# Shaping a nanobody against serine acetyltransferase

The target is serine acetyltransferase from Hyphomicrobiales.

Target sequence: MNIILRESAMQKIENELMRTVGLKQLVREDLEVNQRDWGRPGTRAAVVYRFGVWARSREHGLTRFIFSALHSLVNRYIRNVYGIEISPTAKIGRRLHIGHQGGIVIHRHATIGDDLLIRQGVTLGIGGIDRREFGPEFAPVLGDRVDLGVGAVVMGKVRIGNDVKIGPNAVVVTDVPDSTTVMAPPSRFMSRPKAD

Starting nanobody, numbered sequentially rather than by an antibody scheme: EVQLQESGGGLVQAGGSLRLSCAASGSISSNAVMGWYRQAPGKQREVVAVIYVKNIIYYVDSVKGRFTISRDNAKNTVYLQMNSLKPEDTAVYYCNVDQQASDDPPEWGKGTLVTVSS

Predicted complex (target, then binder):
Amino acid sequence: MNIILRESAMQKIENELMRTVGLKQLVREDLEVNQRDWGRPGTRAAVVYRFGVWARSREHGLTRFIFSALHSLVNRYIRNVYGIEISPTAKIGRRLHIGHQGGIVIHRHATIGDDLLIRQGVTLGIGGIDRREFGPEFAPVLGDRVDLGVGAVVMGKVRIGNDVKIGPNAVVVTDVPDSTTVMAPPSRFMSRPKAD
Amino acid sequence: EVQLQESGGGLVQAGGSLRLSCAASGSISSNAVMGWYRQAPGKQREVVAVIYVKNIIYYVDSVKGRFTISRDNAKNTVYLQMNSLKPEDTAVYYCNVDQQASDDPPEWGKGTLVTVSS
């Protein structure tokens, strides 16, 4: 097996939450909100994310390289088997609750508060219309206690407030105030033309 | 690691058509954001068309109705069909891929020149 990894995956990152709270406490809190079940894909994905942040935060270059390489291998399993894609560069608050698996993508520059609930099929992605919108300032920023329904999409330079619930399959491309529920529009019925 | 190679550029008369292709080497997530950009001499690079998640598509106003972006995930390829070409469309066209959850910055192709003559 070739262990050569991309240079960007080995670069040191700064993560305030990891520095102030620490790996053990973050993992303990993640486990609690994931029903204390180590067998759940969501639990494993959350723990691997925290490990990745910890690994990338190592001061010593060799230590950072070794643990980041290990994280990359394990994270590939999480991505390929459970369909959960989270980069250590995403800033995710305490008590990450991943309810199901499959089709989950969190952009590498997303910033998310505490107590996120995220379900299958959810994308938190960059969606800039202008080429200039590829930087970290163009990824979604979510507050605390956001509840993301199945298949929801939050895309682009948007701010999602605290205590927001985004319903199934909603596509959010504008800011959402605190304490708001976002719902997708109902299905449209369209008659098919009669063939000649 | 993903590398992008554009093709399909060339010289065409106004009113003509070209189809650009951008082939990627390596694995690209189906959730990747892929797009086409162009840069005319002396001008900044500008967006032309972008495919976002769930096939949400954006076109710059100057190409709406004339250009069509599409992707073939099986071939790791994004296309730009350019119809009714105008001299103002003359530029180097670049493709771009942002894999979103990857640590790497967006990947750019080397560009392909499109020249539209009167």

All structures and binding effects described here are computed predictions, not measurements.

## The CDR3 and CDR2 loops

What does N96→T + A101→L do to the starting nanobody, where N96 grazes target F134 and A101 rests against target E85?

Result: The pair is predicted to weaken binding greatly, so the starting design remains the baseline. No reliable bound arrangement emerges. Leucine may be too bulky here, but the two effects cannot be separated.

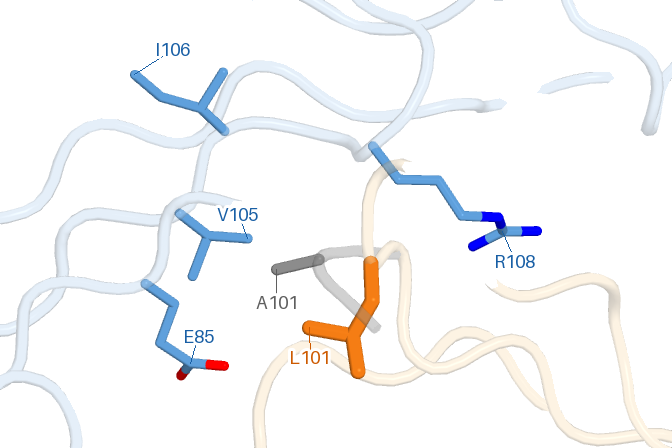
A101→L is overlaid on the earlier pose near target E85, V105 and R108, with the old side chain gray, the new one orange and target residues blue. The close-ups each come from a single predicted structure, whose polar contacts are dashed; the discussion ignores those that don't recur across predictions.

How does Y52→L + D103→E fare? Binder Y52 touches target G127, G128 and M155, hydrogen-bonding to G128's backbone. Binder D103 contacts target S8 and A9, hydrogen-bonds to S87 and forms a salt bridge with R56.

Result: This variant is predicted to bind better and becomes the baseline. L52 keeps target M155, while the longer E103 retains the salt bridge and reaches target P88 and T89. Either mutation could supply the gain.

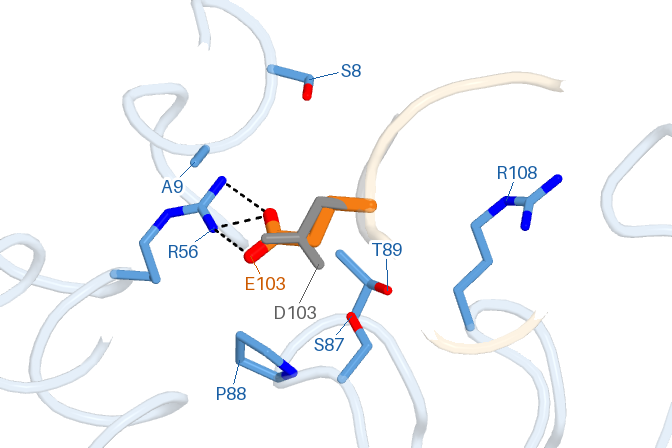
D103→E appears among target A9, R56, S87, P88 and T89.

What happens with D104→G, which removes a salt bridge to target R6 and a hydrogen bond to target S8?

Result: Predicted binding is essentially unchanged, and the baseline keeps D104. The glycine backbone hydrogen-bonds to target R108, perhaps offsetting the lost contacts.

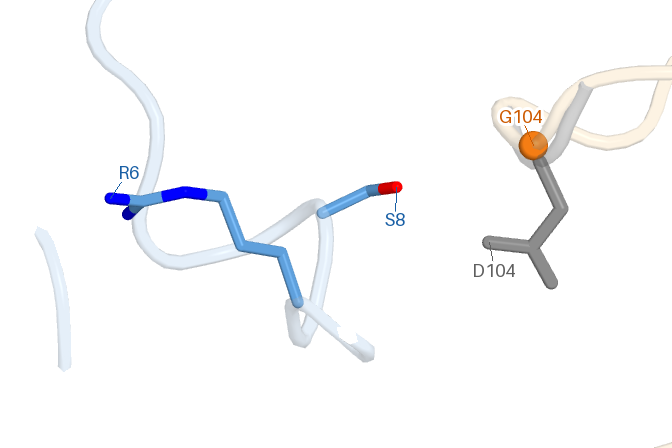
D104→G is shown beside target R6 and S8.

## Position 58 and the CDR3 loop

What does Y58→N do in CDR2, where the tyrosine lies against target I129 and M155?

Result: The mutation is predicted to strengthen binding and is carried forward. N58 still touches target I129, suggesting that a smaller polar side chain suits this spot better than a ring.

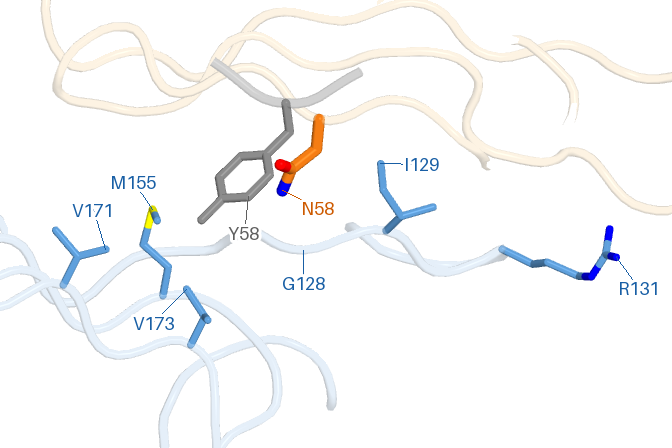
Y58→N is shown with target I129, R131 and M155.

What about N58→Y + V97→F? Binder N58 contacts target I129, whereas V97 has no lasting contact with the target.

Result: Together they are predicted to diminish binding, and neither is kept. Y58 touches target I129, and F97 finds no steady partner. The loss fits the earlier preference for asparagine, though phenylalanine may contribute.

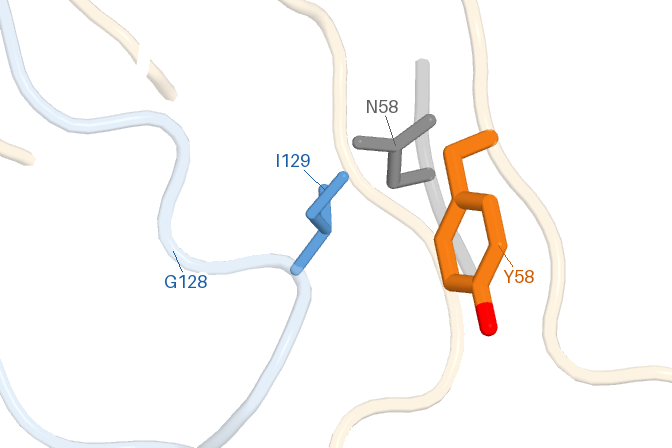
N58→Y appears beside target G128 and I129.

How does the design respond to S102→G, at a CDR3 serine that only brushes target S87 and R108?

Result: The variant is predicted to bind worse, so serine stays. G102 still skims target R108. Glycine's flexibility may make the loop's bound shape harder to hold.

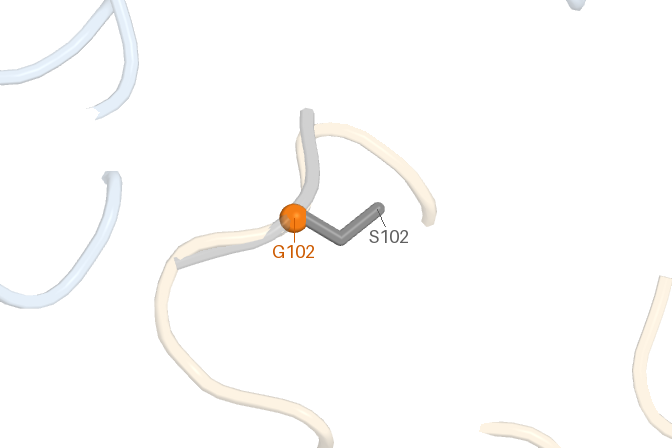
S102→G is shown with no target residue near enough to draw.

What follows from N58→I + P106→D, replacing residues that sit against target I129 and F134, respectively?

Result: Binding is predicted to weaken, and the baseline stands. I58 makes no consistent target contact, while D106 leaves target F134 and only grazes R108. A carboxylate probably suits that aromatic ring less than proline does, but either mutation could be responsible.

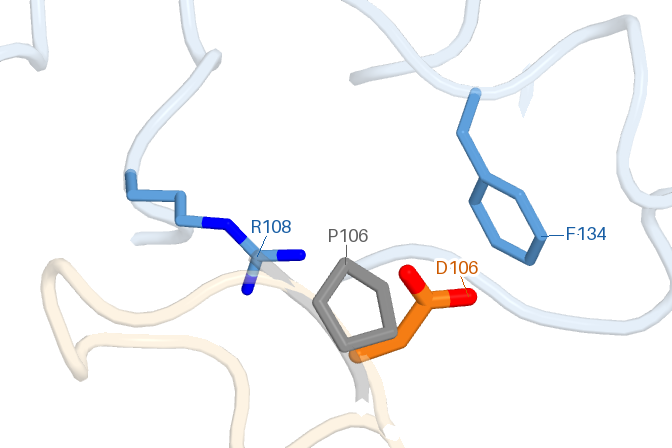
P106→D is shown with target R108 and F134.

## Around the target's strands and adjoining loops

What is the effect of I56→Y + E103→D? Binder I56 nestles against target M155 and V171, while E103 pairs with target R56 and touches P88.

Result: This combination is predicted to diminish binding and is dropped. Y56 keeps both partners. D103 keeps the salt bridge but trades target P88 for A9 and S87. The outcome fits a preference for glutamate without isolating it.

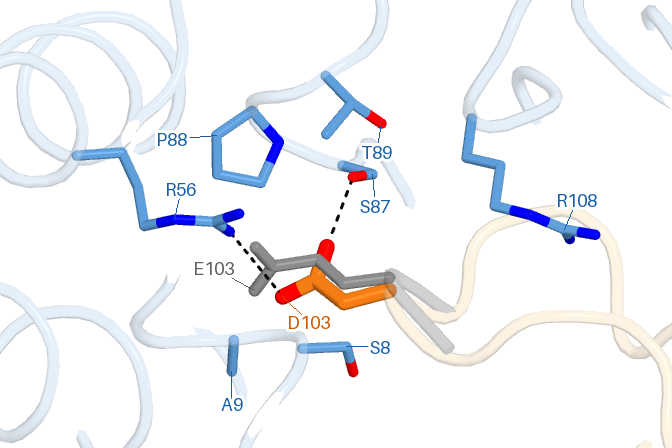
E103→D appears among target A9, R56, S87 and P88.

What does K54→I do? This CDR2 lysine hydrogen-bonds to the backbone of target G151 and leans on V153.

Result: The mutation is predicted to weaken binding sharply, so K54 stays. I54 loses the hydrogen bond and scarcely reaches target V153, while binder V53 loses its contacts with target T123 and V153. Lysine's long chain and polar tip probably anchor this part of the loop.

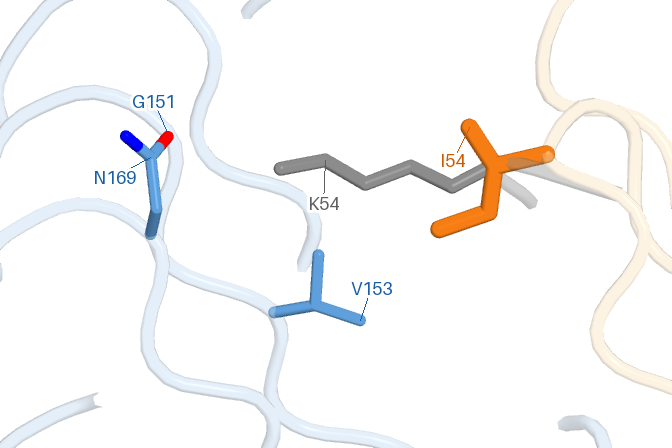
K54→I is shown near target G151, V153 and N169.

How does V33→M + Q100→T compare? In CDR1, V33 touches target I126. In CDR3, Q100 lies against target H107 and hydrogen-bonds to R108 and the backbone of I126.

Result: The variant is predicted to bind far worse and is set aside. M33 still touches target I126. T100 keeps its backbone bonds to target R108 but loses the bond to I126, probably for lack of reach. Methionine's bulk may also matter.

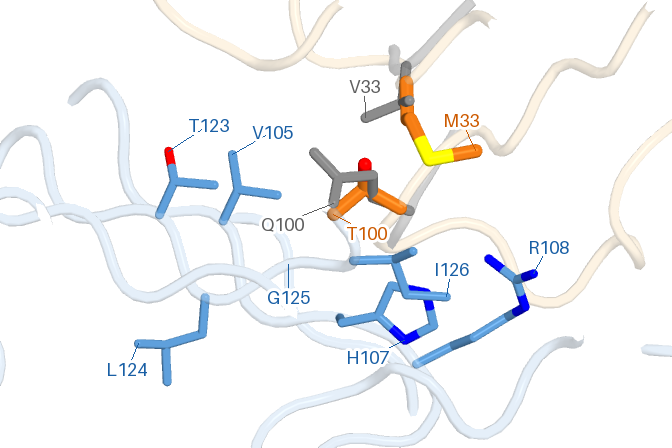
V33→M + Q100→T appears with target V105, H107, R108 and I126.

What does V97→F do by itself, at a position with no steady target partner?

Result: It is predicted to diminish binding, and valine is retained. F97 also lacks a partner, so direct contacts do not explain the loss. Binder I56 loses target V171 while binder Q100 gains target V105, hinting at an indirect shift.

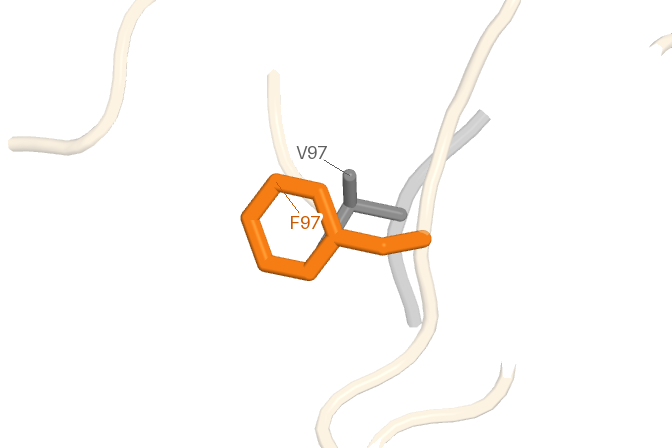
V97→F is shown without target residues, none being close enough to draw.

What comes of L52→N + I57→L? In the baseline, L52 rests against target G127 and M155, and I57 makes no sustained target contact.

Result: The pair is predicted to boost binding and becomes the baseline. N52 hydrogen-bonds to the backbones of target I126 and G127 while keeping M155, and binder Y37 and V50 gain contacts with target G128. An amide plausibly suits this exposed backbone, although L57, still without a steady partner, may help indirectly.

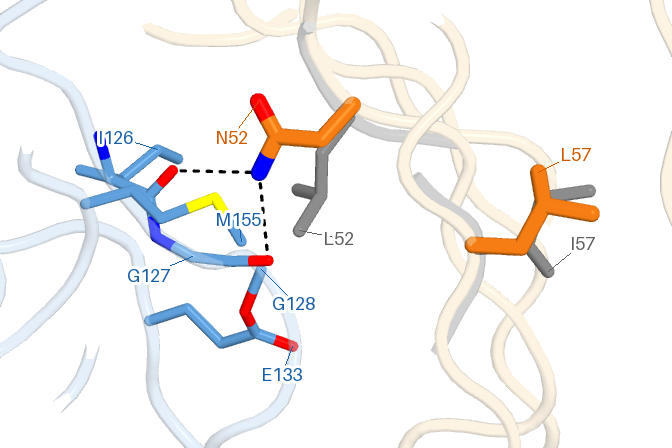
L52→N + I57→L appears with target I126, G127, G128 and M155.

## The CDR3 stretch facing target R108 and R56

What does S102→G do in this baseline, where the serine's backbone hydrogen-bonds to target R108?

Result: Here it is predicted to weaken binding severely and is not adopted. The complex cannot be modelled with confidence. Glycine could make the same backbone bond, so flexibility is again the likelier cause.

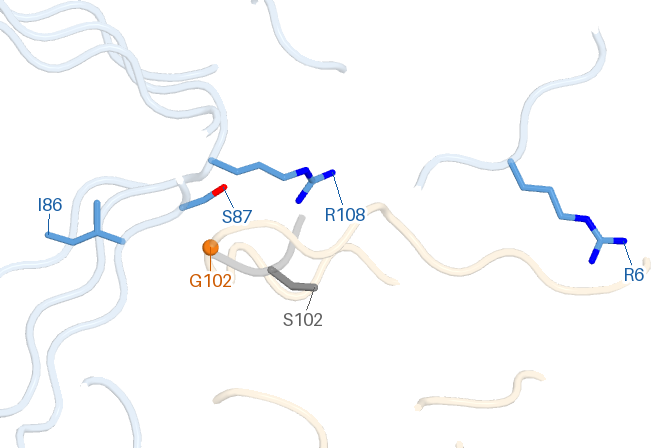
S102→G is shown with target R6, I86, S87 and R108.

What about S30→R + S102→G, which changes that same partner of target R108 along with a CDR1 serine lacking regular target contact?

Result: This variant is predicted to bind much worse, leaving the baseline unchanged. Its placement is uncertain. The glycine could account for the loss, and arginine evidently does not rescue it.

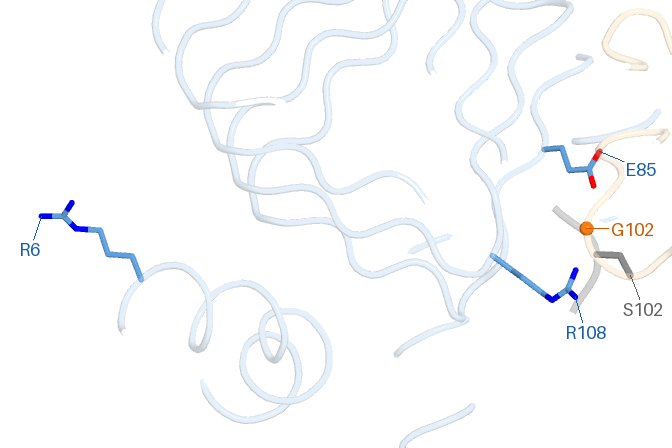
S102→G appears near target R6, E85 and R108.

How does D98→G + Q100→T play out? Binder D98 forms a salt bridge with target R108, hydrogen-bonds to H107 and touches I126. Binder Q100 engages the same residues.

Result: The mutations are predicted to diminish binding greatly and are discarded. No dependable pose is found. Removing the charge and shortening the glutamine probably disrupts a shared polar network, though each mutation's share is unknown.

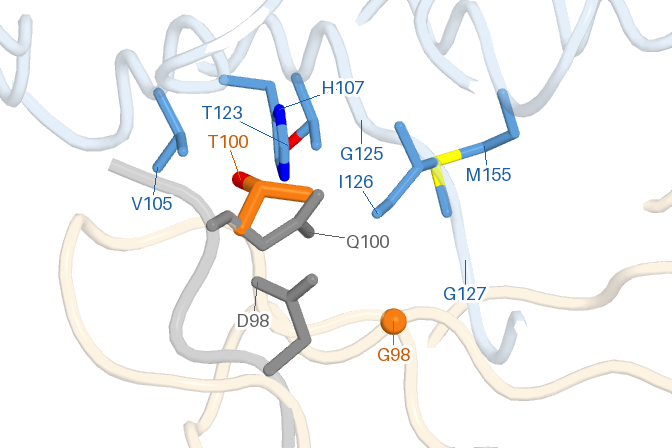
D98→G + Q100→T is shown with target H107, G125 and I126.

What happens with I56→V + S102→Y? Binder I56 contacts target M155 and V171, and S102 bonds through its backbone to target R108.

Result: Binding is predicted to weaken drastically, so both are left behind. Without a trustworthy pose, the reasons are tentative: tyrosine may crowd the interface, or valine may cover the hydrophobic patch less well.

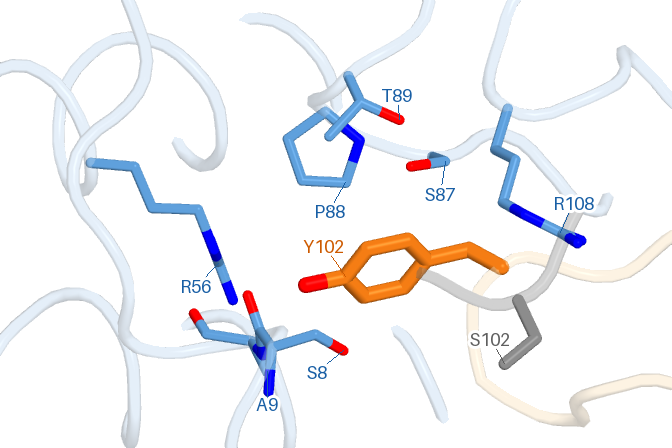
S102→Y appears among target R56, S87, P88 and R108.

What does E103→Q do, swapping an acid for an amide at the residue that pairs with target R56 and touches P88?

Result: The variant is predicted to bind far worse, and E103 stays. No convincing complex emerges. Glutamine is similar in size but neutral, which points to the lost salt bridge.

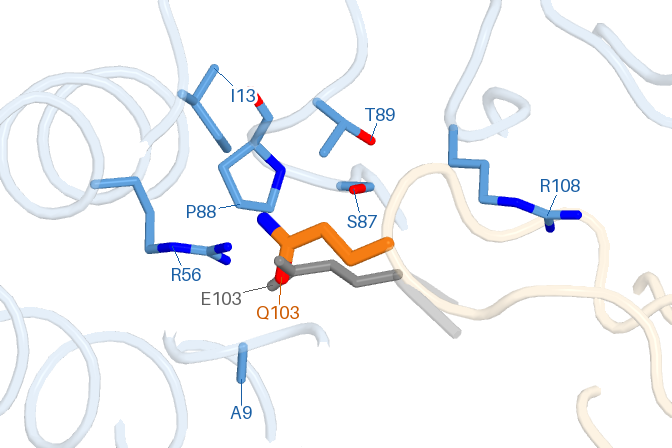
E103→Q is overlaid on the earlier pose near target R56, S87 and P88.

## The whole interface

The best design carries Y52→N + I57→L + Y58→N + D103→E. It is predicted to bind far better than the start, with a confidently modelled interface.

Final sequence: EVQLQESGGGLVQAGGSLRLSCAASGSISSNAVMGWYRQAPGKQREVVAVINVKNILNYVDSVKGRFTISRDNAKNTVYLQMNSLKPEDTAVYYCNVDQQASEDPPEWGKGTLVTVSS

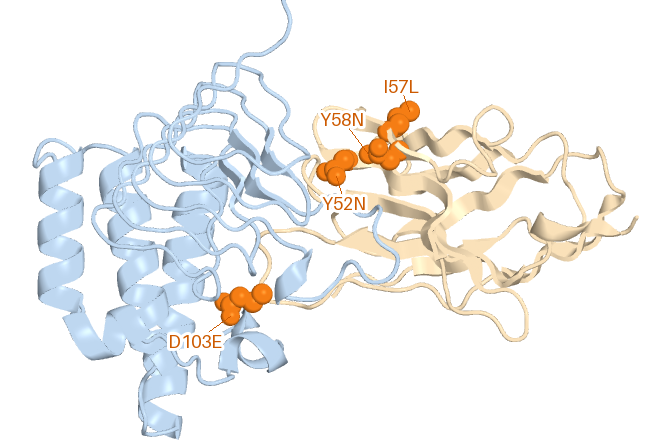
The final complex shows the target in pale blue, the binder in pale orange and side chains that differ from the start as orange spheres.

In CDR3, the predictions favor a negative charge at 103 facing target R56, probably best as glutamate. They also support keeping D98 and Q100 against target H107, R108 and I126, a small A101 by target E85, and P106 on target F134, although these positions change only in paired mutations. Serine is preferred at 102, while the salt bridge from binder D104 appears dispensable.

In CDR2, the predictions favor side chains that hydrogen-bond to the target's backbone: lysine at 54 for target G151, and probably asparagine at 52 for target I126 and G127. Binder V53 and I56 supply nonpolar contact with target V153, M155 and V171, and a compact asparagine suits position 58.

The clearest changes to avoid, by these predictions, are neutralizing binder position 103, replacing K54 with nonpolar isoleucine, putting glycine at 102, and placing a bulky phenylalanine at 97, even though that position has no steady contact with the target.